# Fitting a minibinder to the helical surface of an HPt domain

How does a small protein grip a surface that is part oily and part polar? The target, an HPt domain-containing protein from Roseibaca ekhonensis, presents leucine, isoleucine and methionine side chains among polar residues and a stretch of exposed backbone. A binder has to cover the nonpolar patches while replacing the hydrogen bonds that polar groups give up when water is displaced.

Target sequence: MVGPEHQMALLEQVRADLRRCSEVFDTSLERAPADRELPLLCSAAHEVKGLAATIGASGLVDIAKQVERACTDQDATALSLLLPDIAQRTGLTAQSIADMVQAT

Starting binder, a helical miniprotein of 64 residues: SESEAEELRRLQDFLLRFIEARARGEELPEEFDELLEEYEEEARENGEDVFEYVIRRLKALRRR

Predicted starting complex, target first:
């Protein structure tokens, strides 16, 4: 059976991947809507969707789905409304995992 | 308290086992079914998902 070291490694991998995705969203927020790289945003949202599902963060799954859809539809207005939210939620989720790992 | 220490251990074990099962593409062990329903209900009552609820509870219990 898998021990605590494996469980911590899984948590750290999820944290690191969420942090990386959060940086993609943050960078996109600094750009004008026309300068956003939609394939990159879609890929990050897709990854967040899977990571969030793994940890039971269904609220983050829902936002990630909406961002993924907005990218696919090339809906710049929807992205402008959603990006601040997914950036904040992804970052806070990564921090929550970091805090939990530190306390263990 | 002994009850609070047991709740802390239960929340930690739940979260780690949940993540491990989902990472493997497996179902959560059956012994956690009732606990998952409890956490889902508590989370829903507070406008949270299960992850948010468990993290918030863990932080609260560790401060005591």

None of these binders has been made or tested, so every structure and binding effect is a prediction.

The binder's first helix lies against target Q7, L10, L11, T54 and I55. Its third helix faces target S96 through A103, and the loop leading into that helix meets target A57 through G59. Each design below changes the binder and is compared with the baseline, the best design up to that point.

## 1. F18Q and K59R

Together, F18Q and K59R lower predicted affinity. In the baseline, F18 rests against target T54, I55 and G56, while K59 forms a salt bridge with target D99. The variant cannot be placed reliably on the target. Arginine keeps the positive charge, so losing the nonpolar ring is the likelier cause, although the two changes are not separated.

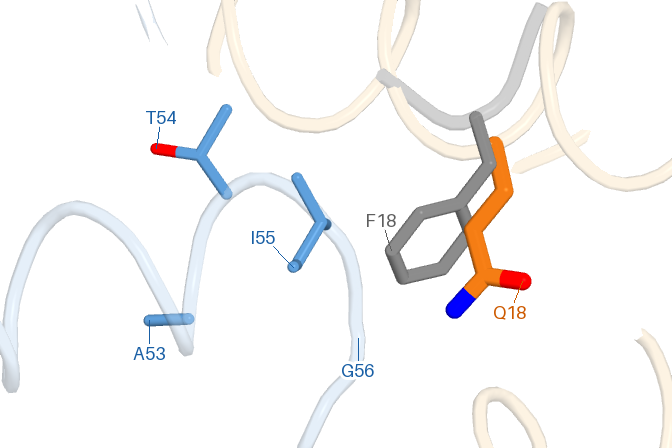
F18Q beside target A53, T54, I55 and G56, with the old side chain gray, the new one orange and target residues blue. The close-ups each come from a single predicted structure, whose polar contacts are dashed; a bond that most other predictions lack is treated as absent in the text.

## 2. I19V and F51L

With I19V and F51L, modelled binding moves downward. I19 touches target L11 and I55. F51 nestles among target I55, A57, T93, S96 and I97, and its backbone hydrogen-bonds to that of target G56. Both replacements are hydrophobic but smaller, and the binding position becomes uncertain. Either could leave space unfilled.

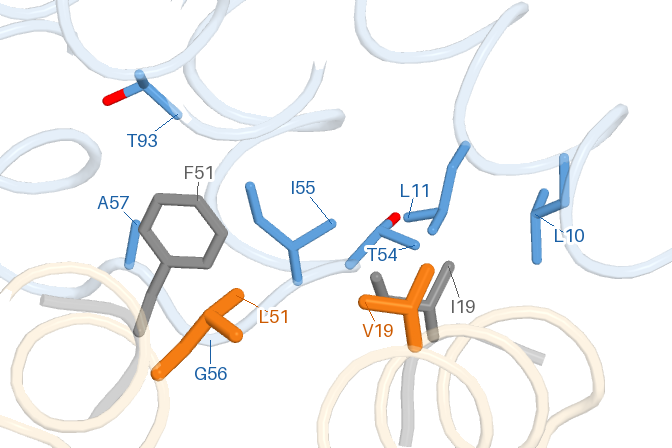
I19V and F51L near target L10, L11, I55, A57 and T93.

## 3. I19L and R24Y

If I19L and R24Y are introduced, the predicted verdict is weaker binding. Leucine has isoleucine's volume but branches differently, which may alter the fit against target L11 and I55. Tyrosine replaces a flexible, charged side chain next to target V2 with a rigid ring. No dependable arrangement emerges to show which matters.

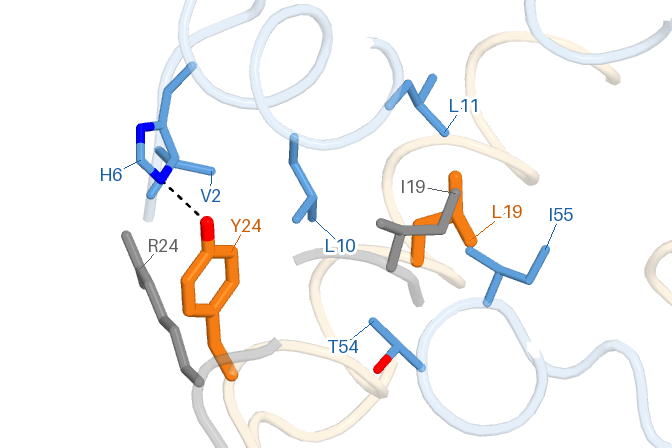
I19L and R24Y near target V2, H6, L10, L11 and I55.

## 4. R22D and F51W

The binder bearing R22D and F51W is predicted to fall far below the baseline, and its placement is unresolved. Aspartate shortens the side chain that lay against target T54 and reverses its charge. Tryptophan asks the hollow around F51 to accept a larger ring system. Either could disrupt the fit.

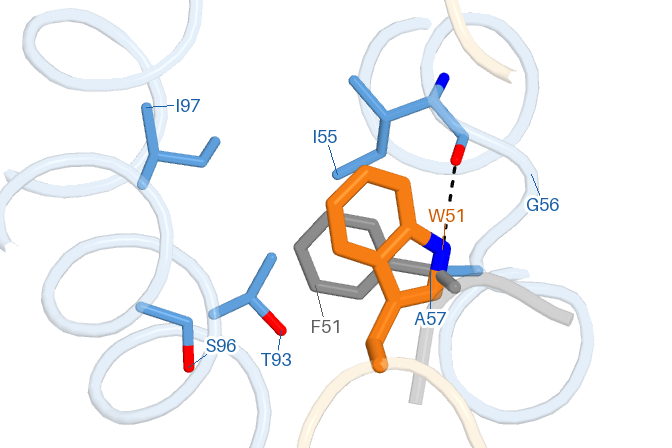
F51W among target I55, G56, A57, T93, S96 and I97.

## 5. F18Y and I55E

F18Y and I55E reduce the computed affinity. The first adds a hydroxyl to the ring beside target I55 and G56. The second replaces binder I55, which contacts target S96, with a carboxylate. Both bring polar groups to nonpolar positions, where shedding water may be costly, but the modelled complex is too uncertain to confirm this.

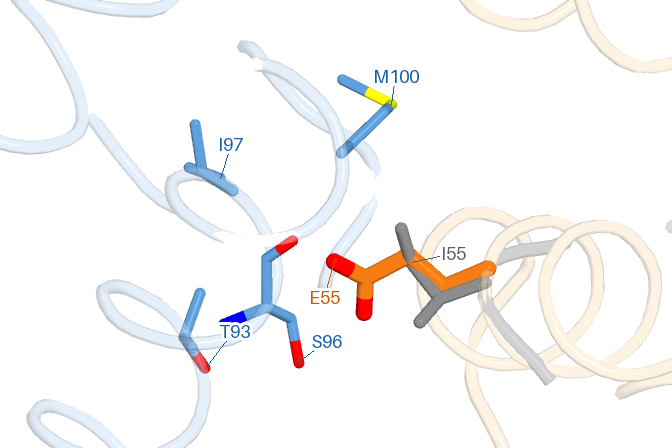
I55E near target T93, S96, I97 and M100, with the variant superimposed on the earlier design's pose.

## 6. D49M and V50Y

After D49M and V50Y, predicted binding drops steeply. D49 sits against target A57 and S58 and hydrogen-bonds to the backbone of S58 and G59, a role methionine cannot fill. V50 only grazes target G56, and tyrosine adds considerable bulk there. The variant has no well-defined position, and lost hydrogen bonds or crowding could each be responsible.

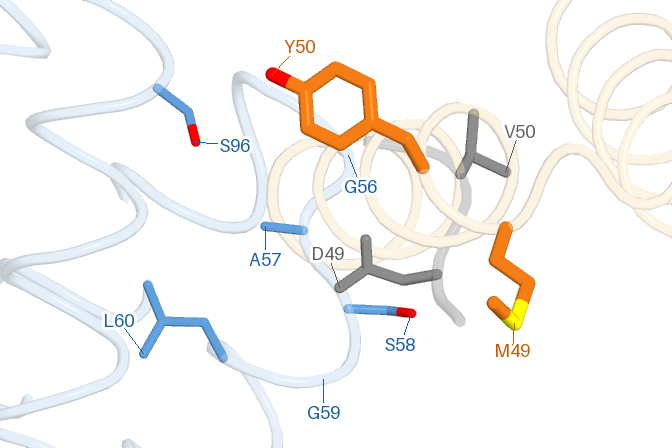
D49M and V50Y near target G56 through L60, with the variant overlaid on the earlier design's pose.

## 7. L58I

For L58I, the model's verdict is impairment. L58 leans on target M100, whereas the isoleucine variant is not docked with any certainty. Isoleucine branches closer to the backbone and is somewhat less suited to a helix. Since size and hydrophobicity hardly change, shape is the probable explanation.

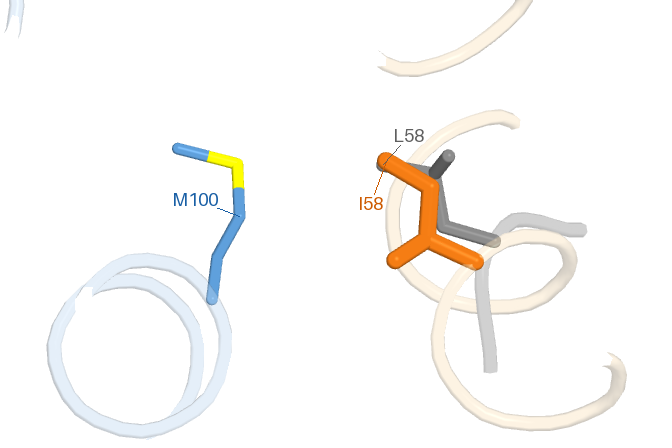
L58I next to target M100.

## 8. L16Q and I19M

The design carrying L16Q and I19M underperforms the baseline in the prediction. L16 covers target Q7, M8 and L11, and glutamine makes that cover more polar. Methionine swaps the compact branching of I19 for a flexible chain. Both could loosen the first helix's hold around target L11, though no trustworthy complex is available to check.

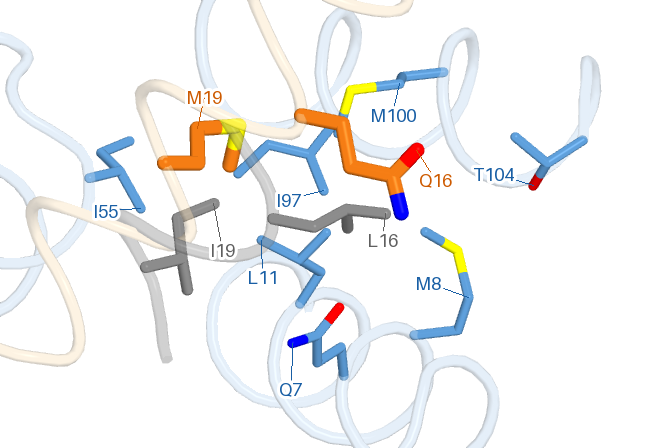
L16Q and I19M near target Q7, M8, L11 and I55.

## 9. D33E

D33E raises predicted affinity by a large margin. Position 33 lies in the binder's second helix, and neither residue makes a lasting contact with the target, so direct contacts do not explain the gain. Glutamate favors helices more than aspartate does and may steady the fold.

This design becomes the baseline. In its model, R22 also hydrogen-bonds to the backbone of target A53, I19 contacts target L10 and I55, and F18 contacts target I55 and G56.

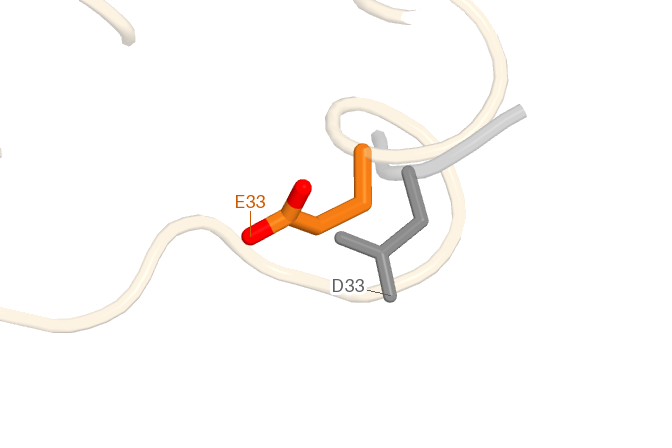
D33E, with no target residue close enough to be drawn.

## 10. R22A

With R22A, modelled binding moves sharply downward. Arginine lies along target T54 and reaches the backbone of target A53. Alanine has neither that length nor a side-chain hydrogen-bond donor, and the complex loses its defined arrangement. As a single change, this suggests that position 22 is an important anchor.

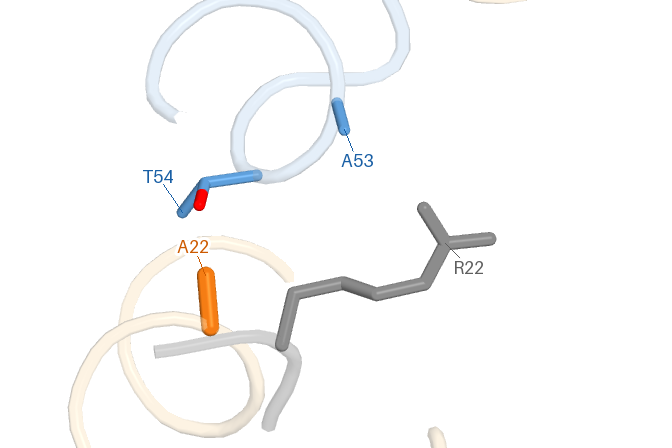
R22A near target A53 and T54, with the variant superimposed on the earlier design's pose.

## 11. L16Y and R62K

Introducing L16Y and R62K is expected to weaken binding. Tyrosine keeps leucine's contacts with target Q7, M8 and L11 and adds a hydrogen bond to target T104. Lysine still touches target A103, as arginine did. These contacts do not account for the decline, but they show that an extra hydrogen bond need not make a better design.

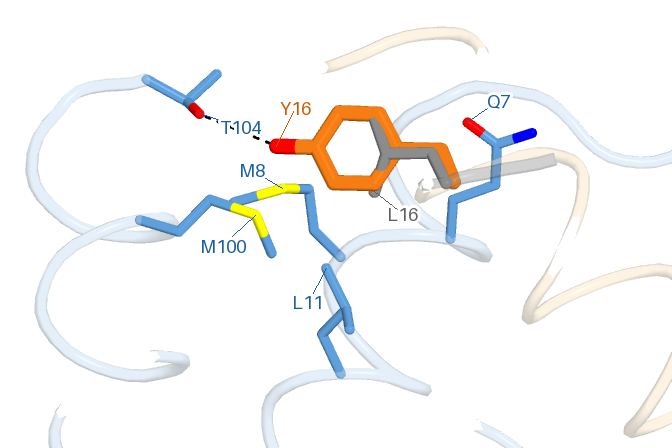
L16Y near target Q7, M8, L11, M100 and T104.

## 12. F51W

With F51W alone, the binder does far worse than the baseline in the model and has no reliable placement. The change first appeared alongside R22D, and here it is damaging without a partner. The larger indole probably fits poorly among target I55, A57, T93, S96 and I97, and may disturb the backbone hydrogen bond to target G56.

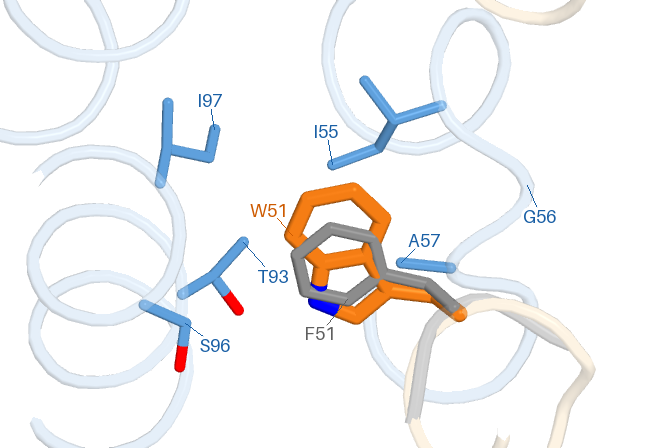
F51W surrounded by target I55, G56, A57, T93, S96 and I97.

## 13. F18Y

On its own, F18Y greatly lowers predicted affinity. Only a hydroxyl is added to the ring that meets target I55 and G56, yet the binder no longer settles in a clear position. The hydroxyl may lack room or a hydrogen-bond partner. The earlier glutamine variant is also consistent with a preference for a nonpolar side chain here.

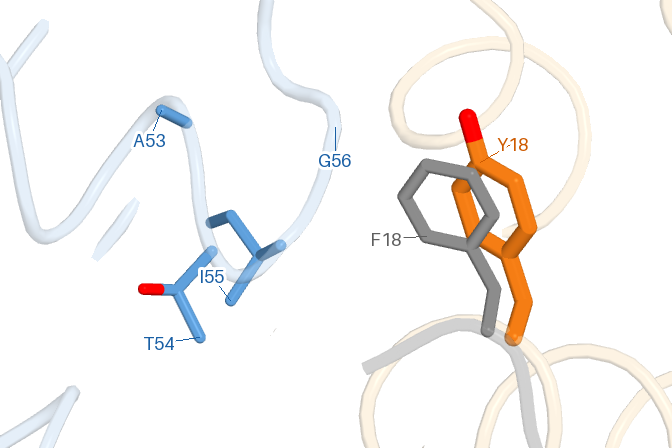
F18Y beside target A53, T54, I55 and G56.

## 14. I19M and R22S

Computed binding falls a long way after I19M and R22S. Methionine keeps contact with target I55 but shifts from target L10 to L11, and binder A23 also loses touch with L10. Serine only brushes target A53 through G56, without arginine's hydrogen bond. Its short reach echoes R22A, although the uncovering of L10 may contribute too.

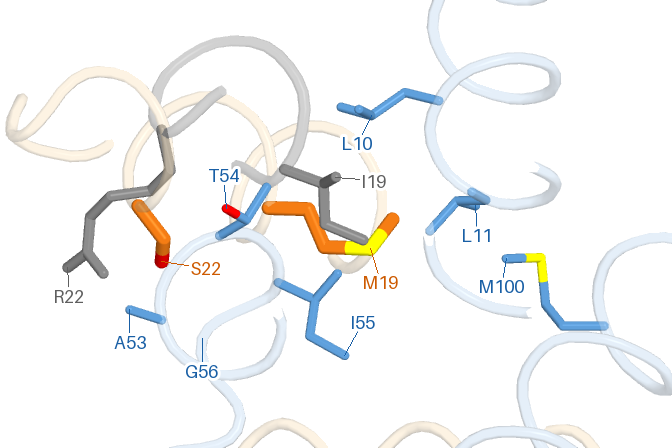
I19M and R22S near target L10, L11, A53, T54 and I55.

## 15. V50L and R63A

For V50L and R63A, the predicted verdict is a large improvement. Leucine, like valine, only skims target G56, and position 63 has no persistent target contact before or after. The contacts therefore leave the gain unexplained. Both changes lie in the third helix, and leucine's greater helix preference might help, but neither can be credited separately. Both join D33E in the new baseline.

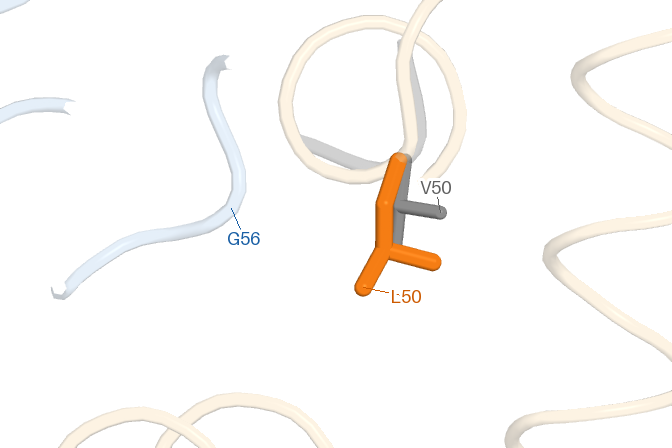
V50L beside target G56.

## 16. L16T and L50T

The binder with L16T and L50T is predicted to trail the baseline badly, with no settled position on the target. Threonine is smaller, more polar and less comfortable in a helix than leucine. At position 16 it may leave target Q7, M8 and L11 poorly covered. At position 50 it may unsettle the helix just before F51.

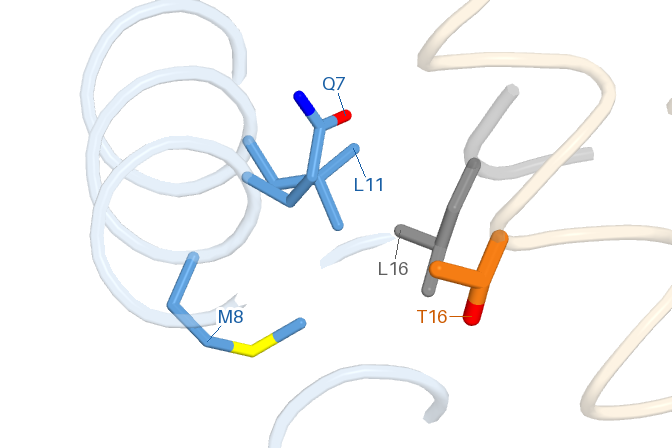
L16T near target Q7, M8 and L11.

## 17. E20S and I55M

E20S and I55M reduce predicted affinity. E20 contacts target V2 and hydrogen-bonds to target Q7, while the shorter serine loses that bond and only grazes target V2, Q7 and L10. Methionine at binder position 55 keeps target S96 and adds target M100, which binder L58 also touches in this variant. The added contact plausibly fails to repay what serine gives up, though the changes are not separated.

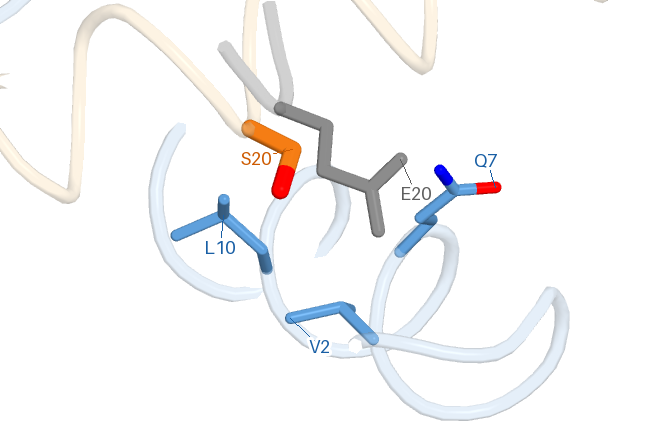
E20S near target V2, Q7 and L10.

## 18. R22Q

After R22Q, modelled binding stays about level. Glutamine preserves both the hydrogen bond to the backbone of target A53 and the contact with target T54. Alongside the alanine, serine and aspartate variants, this suggests that reach and a hydrogen-bond donor matter more than positive charge. The baseline keeps arginine.

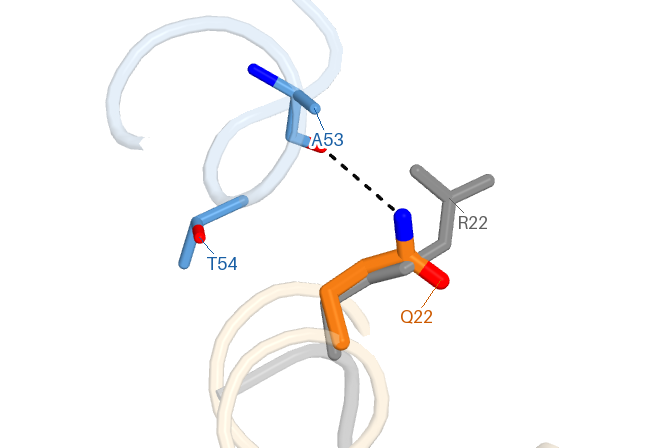
R22Q beside target A53 and T54.

## What this target wants from a binder

The best design is the one from step 15, carrying D33E, V50L and R63A. It is predicted to bind far better than the starting binder, and its interface is modelled with confidence.

Final sequence: SESEAEELRRLQDFLLRFIEARARGEELPEEFEELLEEYEEEARENGEDLFEYVIRRLKALRAR

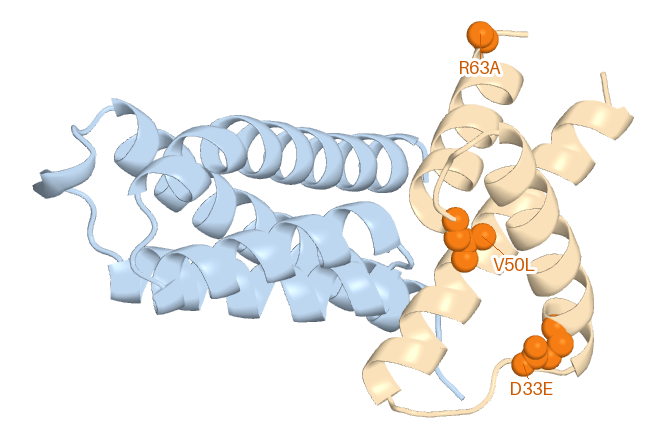
The final complex, with the target pale blue, the binder pale orange and the side chains changed by D33E, V50L and R63A as orange spheres.

The predictions favor a closely fitted nonpolar center. Phenylalanine suits binder position 51, among target I55, A57, T93, S96 and I97, and position 18, against target I55 and G56. Binder L16 and I19 cover the patch around target M8, L10 and L11, while L15 meets target M100. No design replacing L16 or I19 improves, although each of those changes has a partner.

Around this center, the predictions favor polar side chains that reach their partners. Position 22 appears to need a long donor, arginine or glutamine, for the backbone of target A53. On evidence from paired changes, D49 is worth keeping for the backbone of target S58 and G59, as is E20 for target Q7.

The clearest changes to avoid are tryptophan at 51, tyrosine at 18, alanine at 22 and isoleucine at 58. The predicted gains come from positions with little or no target contact, so the models favor preserving the interface side chains and refining the helices that support them.